# Nanobody variants against flagellar assembly factor FliW

Target, FliW: MIILKSERFGELNIDENEIIYFPLGIPGVPFDRFIIKDLIEPVKWLIAIDDTDVAMLIIQPFKYFPDYGFELSDEIVSVLDAKSEEELEIYVSLLKYNDGVAANLKSPFVINKNKKIGVQILLEDDRYSFKEPIKK

Starting nanobody, numbered sequentially along the chain: QVQLVESGGGLVQAGGSLRLSCAASGFFFINNRMAWFRRAPGKEREFVAAIESYDGATFYTDSVKGRFTISRDHAKNTVSLQMNSLRPEDTAVYYCATSAGNGGYRYWGQGTRVTVSA

Predicted starting complex, target first:
Amino acid sequence: MIILKSERFGELNIDENEIIYFPLGIPGVPFDRFIIKDLIEPVKWLIAIDDTDVAMLIIQPFKYFPDYGFELSDEIVSVLDAKSEEELEIYVSLLKYNDGVAANLKSPFVINKNKKIGVQILLEDDRYSFKEPIKK
Amino acid sequence: QVQLVESGGGLVQAGGSLRLSCAASGFFFINNRMAWFRRAPGKEREFVAAIESYDGATFYTDSVKGRFTISRDHAKNTVSLQMNSLRPEDTAVYYCATSAGNGGYRYWGQGTRVTVSA
Repeated sequence: MIILKSERFGELNIDENEIIYFPLGIPGVPFDRFIIKDLIEPVKWLIAIDDTDVAMLIIQPFKYFPDYGFELSDEIVSVLDAKSEEELEIYVSLLKYNDGVAANLKSPFVINKNKKIGVQILLEDDRYSFKEPIKK
Repeated sequence: QVQLVESGGGLVQAGGSLRLSCAASGFFFINNRMAWFRRAPGKEREFVAAIESYDGATFYTDSVKGRFTISRDHAKNTVSLQMNSLRPEDTAVYYCATSAGNGGYRYWGQGTRVTVSA
């Protein structure tokens, strides 16, 4: 159990087993250990435990984008230590877009929920956008 | 290497049943859709049934609704098609296919033949 004091989040009681390690890091972010914390359904926080000011809003994308999907390379599967897709959770970050919210479908987070290993990948598929609007 | 291998085809009398199975290997897709298509003699390949990874939703062409049931075993990475109340017009080569996301069906099996005699 780790206790973090955060101006943004208050006191965080973190189960060490819930810490997600990003062995390849997250582009543009100098931290590689994160937790996921509920905010309000369906939105969650992805929070760096080494600096809780580094946090981003995320959602699981499939309710809003039911056709969203992609192939994982053998390299990424190996990094995740994944045996099946059932071990994986998919998140995409949110950003403000015009008068609403958009999802970054181009760079999903892929997390092995059993091993607590995550990666952020860049999809080479032209079908997906960094700023895909979310319909109510 | 991606492989889709169908099995379970054969000869059956009208009104009978068959269960087709498709084993998939060599890929790791997020939210892949699996489907069955068929090609009857002298006709173009047509959609039969599909099942979504995300919510398990199923879709059927009208001519098979109520007779065919698609199901999926994620742990074994297989999809099955239970075909009941078979009719001679169901005679076709049945193909398993899969896609990644909203792309077209990218990988196809070799097919398994189903013949329904009157």

All structures and effects on binding described here were computed by a predictive model, and none was measured in a laboratory.

## 1. E52R

The change E52R, in the binder's CDR2, was predicted to be beneficial. The original glutamate had placed a negative charge close to target D67. Arginine formed a salt bridge with that aspartate and rested against target P66, although binder Y54 lost contact with target K63. Turning repulsion into attraction probably accounted for the gain, and this variant became the incumbent.

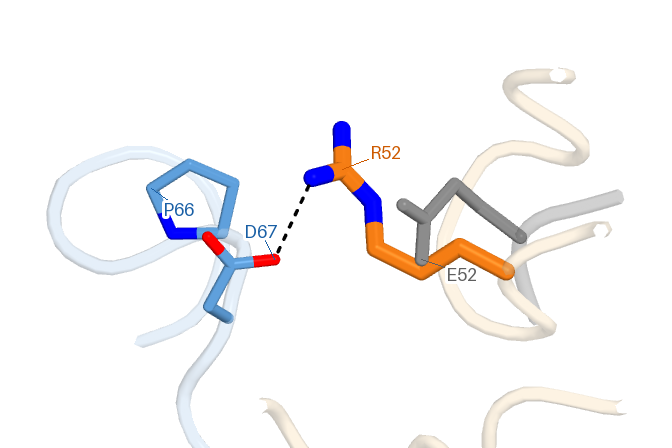
E52R beside target P66 and D67, with the old side chain in gray, the new one in orange and target residues in blue. In every panel, a dashed line is a polar contact in that particular model; only those that persist from model to model count as bonds in the text.

## 2. R52W/N102D

R52W/N102D was expected to hurt severely. Tryptophan lay against target D67 but could not replace the salt bridge. In CDR3, binder D102 kept a main-chain hydrogen bond to D67 while bringing a like charge near it, and binder R33 lost its own bridge to that residue. Poorer electrostatics around the target aspartate seemed the likely cause, with the share of each change unresolved.

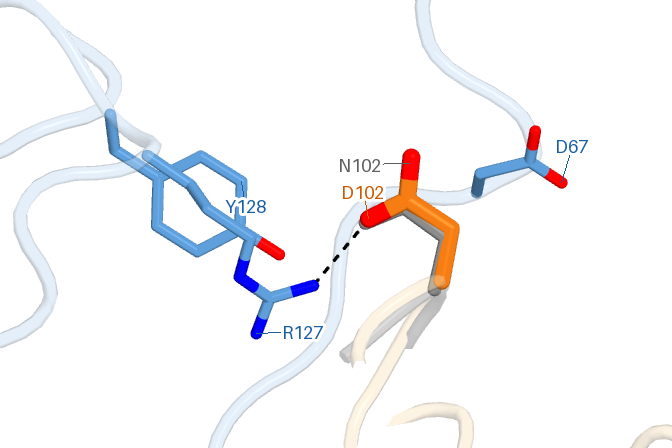
N102D with target D67, R127 and Y128.

## 3. N31D

In CDR1, N31D alone was predicted to be strongly deleterious. The asparagine had touched target F62 and hydrogen-bonded to the backbone of target P66 and Y68, whereas the variant could not be placed reliably on FliW. Aspartate has nearly the same shape but carries a charge and lacks the amide's hydrogen-bond donor, so the site appeared to require more than a good steric fit.

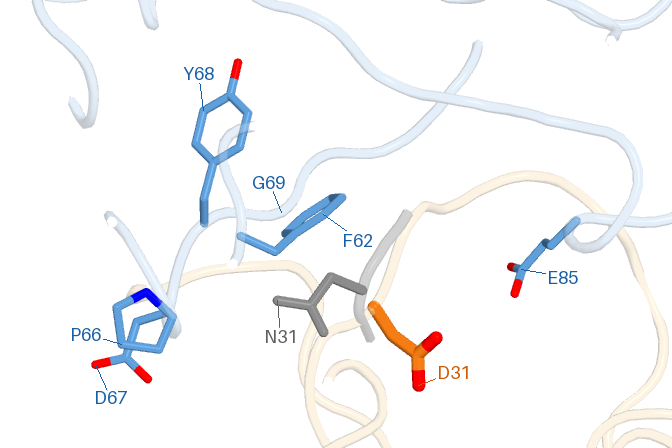
N31D among target F62, P66, D67 and Y68.

## 4. F28L/R52Q

A strongly deleterious effect was predicted for F28L/R52Q. Binder F28, in CDR1, had nestled among target L72, V77, A82, K83, S84, E85 and L88. The smaller leucine preserved the backbone hydrogen bond to L72 but no longer reached A82, K83 or L88. Glutamine only grazed target P66 and D67. New contacts, from binder F27 to target E71 and binder S53 to target E85, apparently could not offset a less filled pocket and a missing salt bridge.

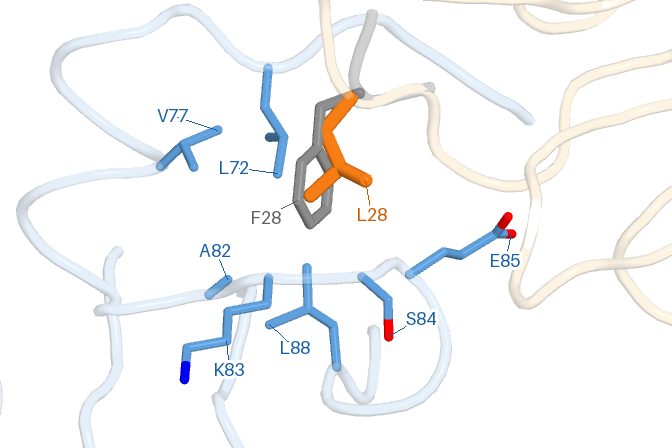
F28L with target L72, V77, A82 to E85 and L88.

## 5. F29Y/R52M

The variant F29Y/R52M was expected to hurt. Tyrosine at CDR1 position 29 leaned on target E71, as phenylalanine had. Methionine made only marginal contact with target P66 and D67, and binder Y54 lost a hydrogen bond to the backbone of target K63. Removal of the arginine's salt bridge was the more evident explanation, although the changes were not tested separately.

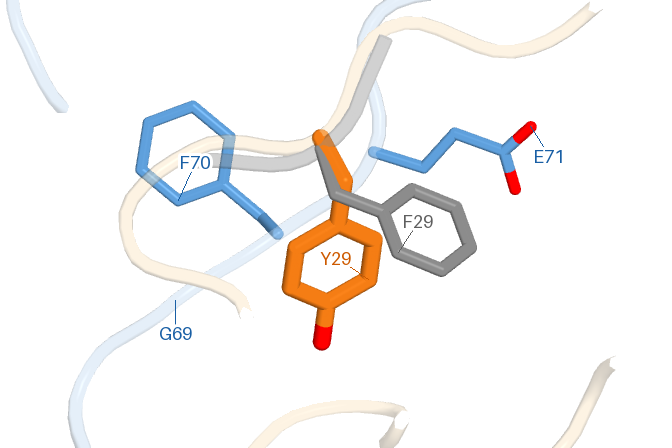
F29Y next to target G69, F70 and E71.

## 6. F29I/N102G

Together, F29I/N102G were predicted to be beneficial. Binder I29 maintained the contact with target E71 and added a backbone hydrogen bond to target E85. Glycine at 102 gave up the asparagine's packing against target D67 but retained the main-chain bond. Elsewhere, binder Y107 came against target E71, while binder R52 lost its packing with target P66. Neither an aromatic ring at 29 nor a side chain at 102 seemed necessary. Both changes joined E52R in the incumbent.

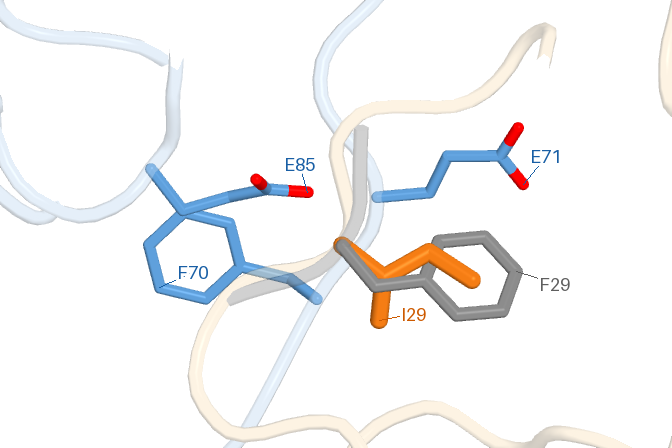
F29I with target F70, E71 and E85.

## 7. N31H/G101S

N31H/G101S was expected to hurt greatly, and no dependable binding arrangement emerged. Histidine replaced the compact amide that had bonded to the backbone of target P66 and Y68. Serine added a side chain in CDR3, where glycine had only skimmed target D67, Y68, G69 and R127. Either change might have crowded this target loop.

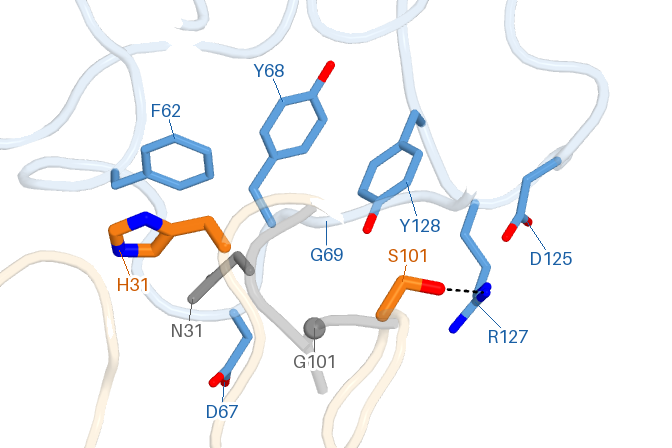
N31H/G101S near target F62, D67, Y68, G69 and R127.

## 8. F28Y/I29G

For F28Y/I29G, the predicted effect was deleterious. Binder Y28 kept the backbone bond to target L72, but lay against target E71 instead of occupying the phenylalanine's pocket. Glycine at 29 lost the isoleucine's packing against E71 and the bond to target E85. The added hydroxyl may have suited the pocket poorly, and glycine may also have loosened CDR1.

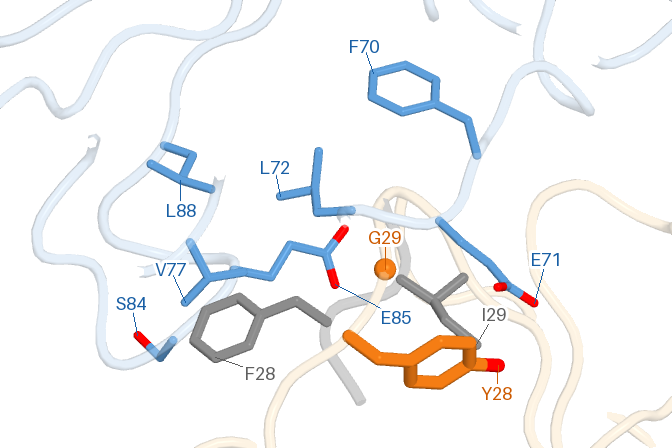
F28Y/I29G with target E71, L72, V77 and E85.

## 9. F28E/G101Y

The pair F28E/G101Y was predicted to be highly deleterious. The modelled complex was too uncertain for new contacts to be assigned. Glutamate would plausibly be costly to bury beside target L72, V77 and A82, where the phenyl ring had sat. Tyrosine also demanded far more room than glycine near target D67 to G69, so either change could have contributed.

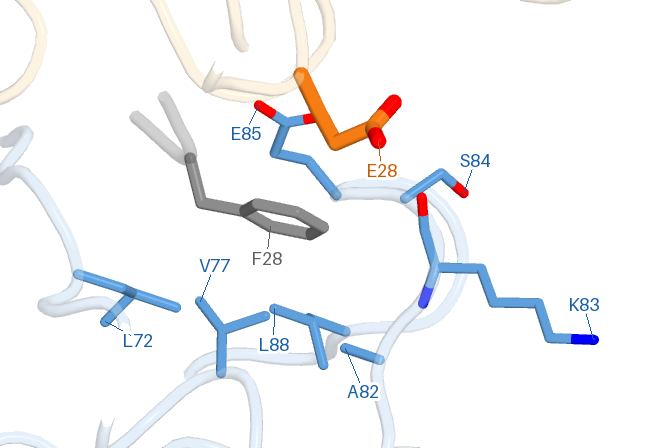
F28E, with the variant laid onto the incumbent's pose, among target L72, V77, A82 to E85 and L88.

## 10. I29R/I30W

I29R/I30W, a pair of neighbouring CDR1 changes, was expected to hurt badly. Binder I30 had fitted against the hydrophobic target residues F62, F70, L72 and I90, with its main chain bonded to that of F70. The variant had no trustworthy placement. Tryptophan may have been too bulky for this cluster, though arginine at 29 could not be excluded as a cause despite the nearby acidic target residues E71 and E85.

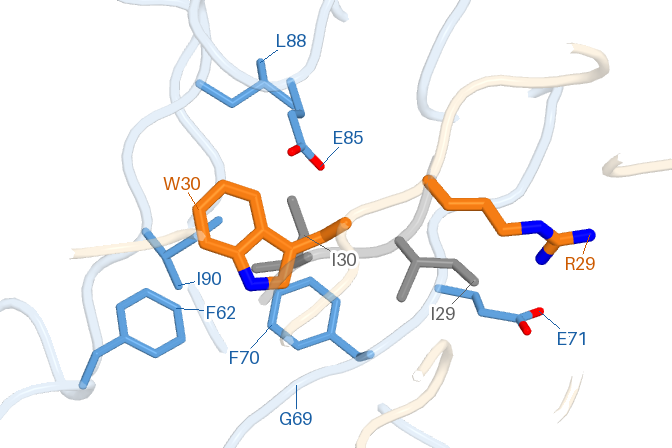
I29R/I30W with target F62, F70, E71, E85 and I90.

## 11. N31F/Y54L

A large deleterious effect was predicted for N31F/Y54L, whose position on FliW remained uncertain. Phenylalanine could not supply the asparagine's side-chain hydrogen bonds. Leucine removed the CDR2 tyrosine that had rested on target F62 and P66 and bonded to the F62 backbone. The result was consistent with a need for polar contacts to the target main chain here, without isolating either change.

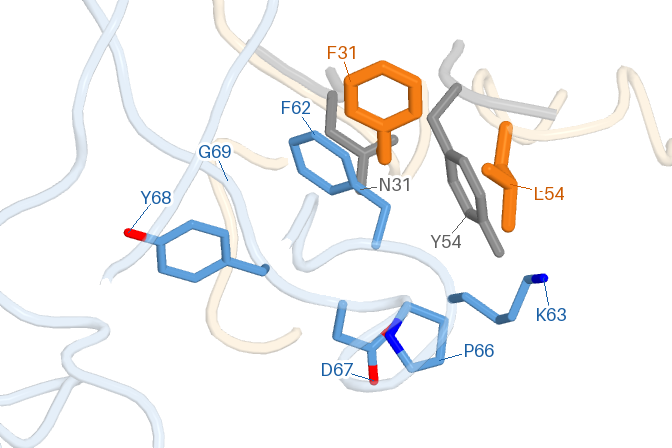
N31F/Y54L beside target F62, K63, P66 and Y68.

## 12. F28N/Y54I

The combination F28N/Y54I was expected to hurt substantially, and it yielded no reliable complex. A small polar asparagine was presumably a poor substitute for the ring between target L72, V77 and A82. Isoleucine, for its part, lacked the flat face and hydroxyl that tyrosine had presented near target F62 and P66.

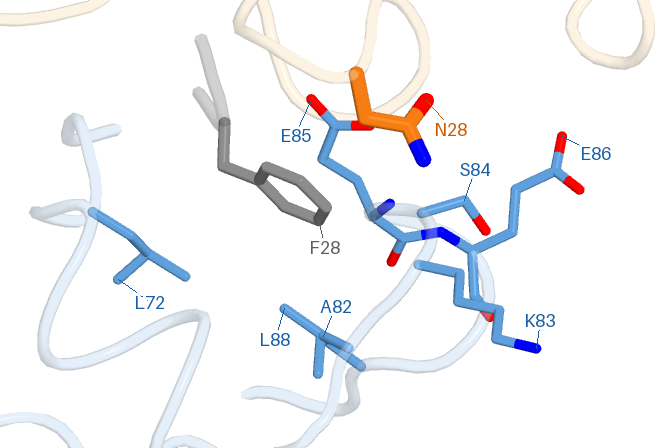
F28N, with the variant superimposed on the incumbent's pose, near target L72, A82 to E86 and L88.

## 13. R33Y/G104P

R33Y/G104P was expected to help. In CDR1, tyrosine exchanged the arginine's salt bridge with target D67 for a hydrogen bond, while binder R52 kept its bridge and regained contact with target P66. A second positive charge near D67 thus appeared dispensable. Position 104 had no persistent target contact before or after. Proline may have stiffened CDR3, but the contacts did not establish the source of the gain. Both changes were carried into the incumbent.

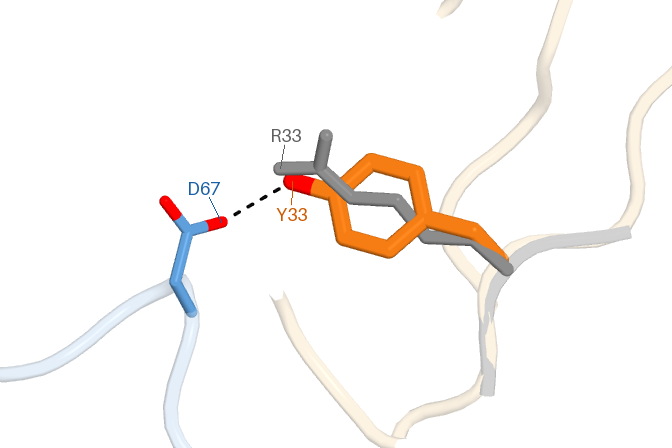
R33Y with target D67.

## 14. F28Y/Y33K

F28Y/Y33K was predicted to be severely deleterious. The binder shifted on FliW, leaving its Y28 without a stable partner and its I29 without the bond to target E85. Binder K33 did not pair with target D67 and merely brushed target L24 and G25. As in variant 8, tyrosine at 28 was absent from the pocket, which suggested intolerance of the hydroxyl, although a second change accompanied it each time.

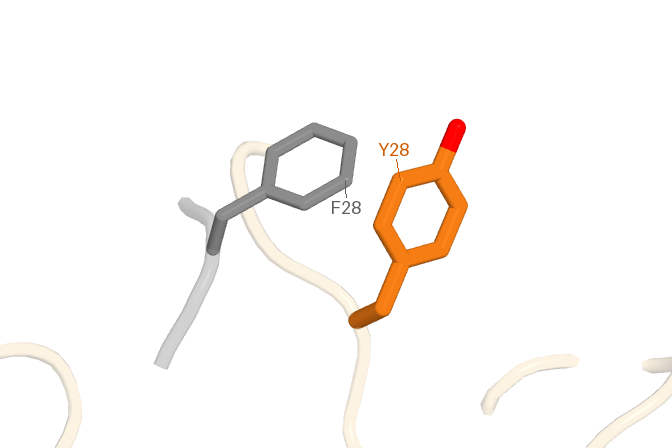
F28Y, with the incumbent binder laid onto the new pose and no target residue close enough to be drawn.

## 15. G101I

On its own, G101I was expected to hurt greatly. Isoleucine gained packing against target D67 and a backbone hydrogen bond to target R127. However, the flanking binder residues A100 and G102 lost their backbone bonds to R127 and D67, respectively, and binder R52 no longer rested on target P66. The branched side chain probably distorted CDR3, suggesting that a glycine with little contact of its own had allowed its neighbours to engage.

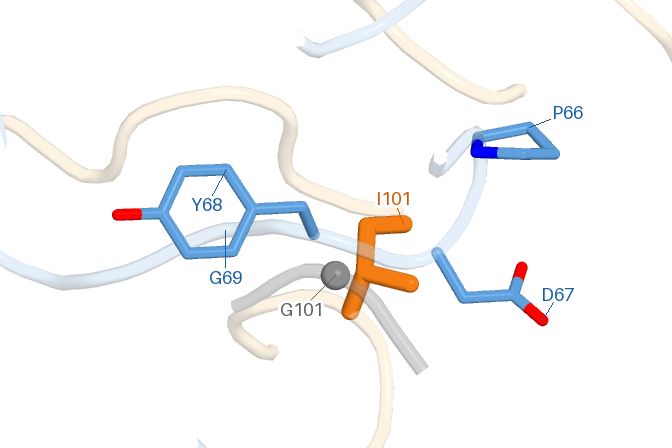
G101I alongside target P66, D67, Y68 and G69.

## The best design and what FliW favored

Variant 13 ranked highest, far above the start in the predictions, and its interface was modelled with confidence. It carried F29I/R33Y/E52R/N102G/G104P.

Final nanobody: QVQLVESGGGLVQAGGSLRLSCAASGFFIINNYMAWFRRAPGKEREFVAAIRSYDGATFYTDSVKGRFTISRDHAKNTVSLQMNSLRPEDTAVYYCATSAGGGPYRYWGQGTRVTVSA

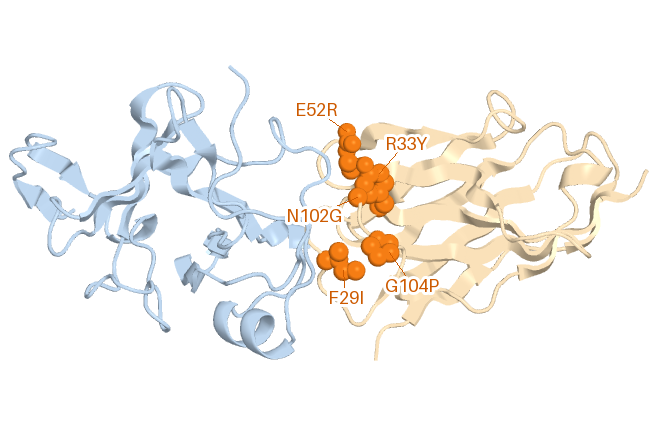
The final complex, with FliW in pale blue, the binder in pale orange and side chains that differ from the start as orange spheres.

The predictions favored a CDR1 that paired its backbone with target F70 and L72 and supplied well-fitted hydrophobic side chains: phenylalanine at 28 for the pocket around target L72, V77 and A82, and isoleucine at 30 for the cluster around target F62 and I90. Isoleucine served at 29. At 31, the preference was for asparagine, whose amide bonded to the target backbone.

Around target D67, the favored binder residues were arginine at 52 for a salt bridge, tyrosine at 33 for a hydrogen bond, and glycines at 101 and 102 for a close main-chain approach. Binder Y54 covered target F62 and P66, binder A100 met target F70 and R127, and binder Y107 engaged target E71. Of the retained changes, only E52R was shown to be favorable by itself in the predictions.

The computed results argued against acidic side chains near target D67, smaller or more polar residues at binder position 28, replacement of binder N31, and added bulk at 101. They also disfavored tryptophan at 30 and aliphatic residues at 54, although the evidence there, as at 28, came only from paired changes.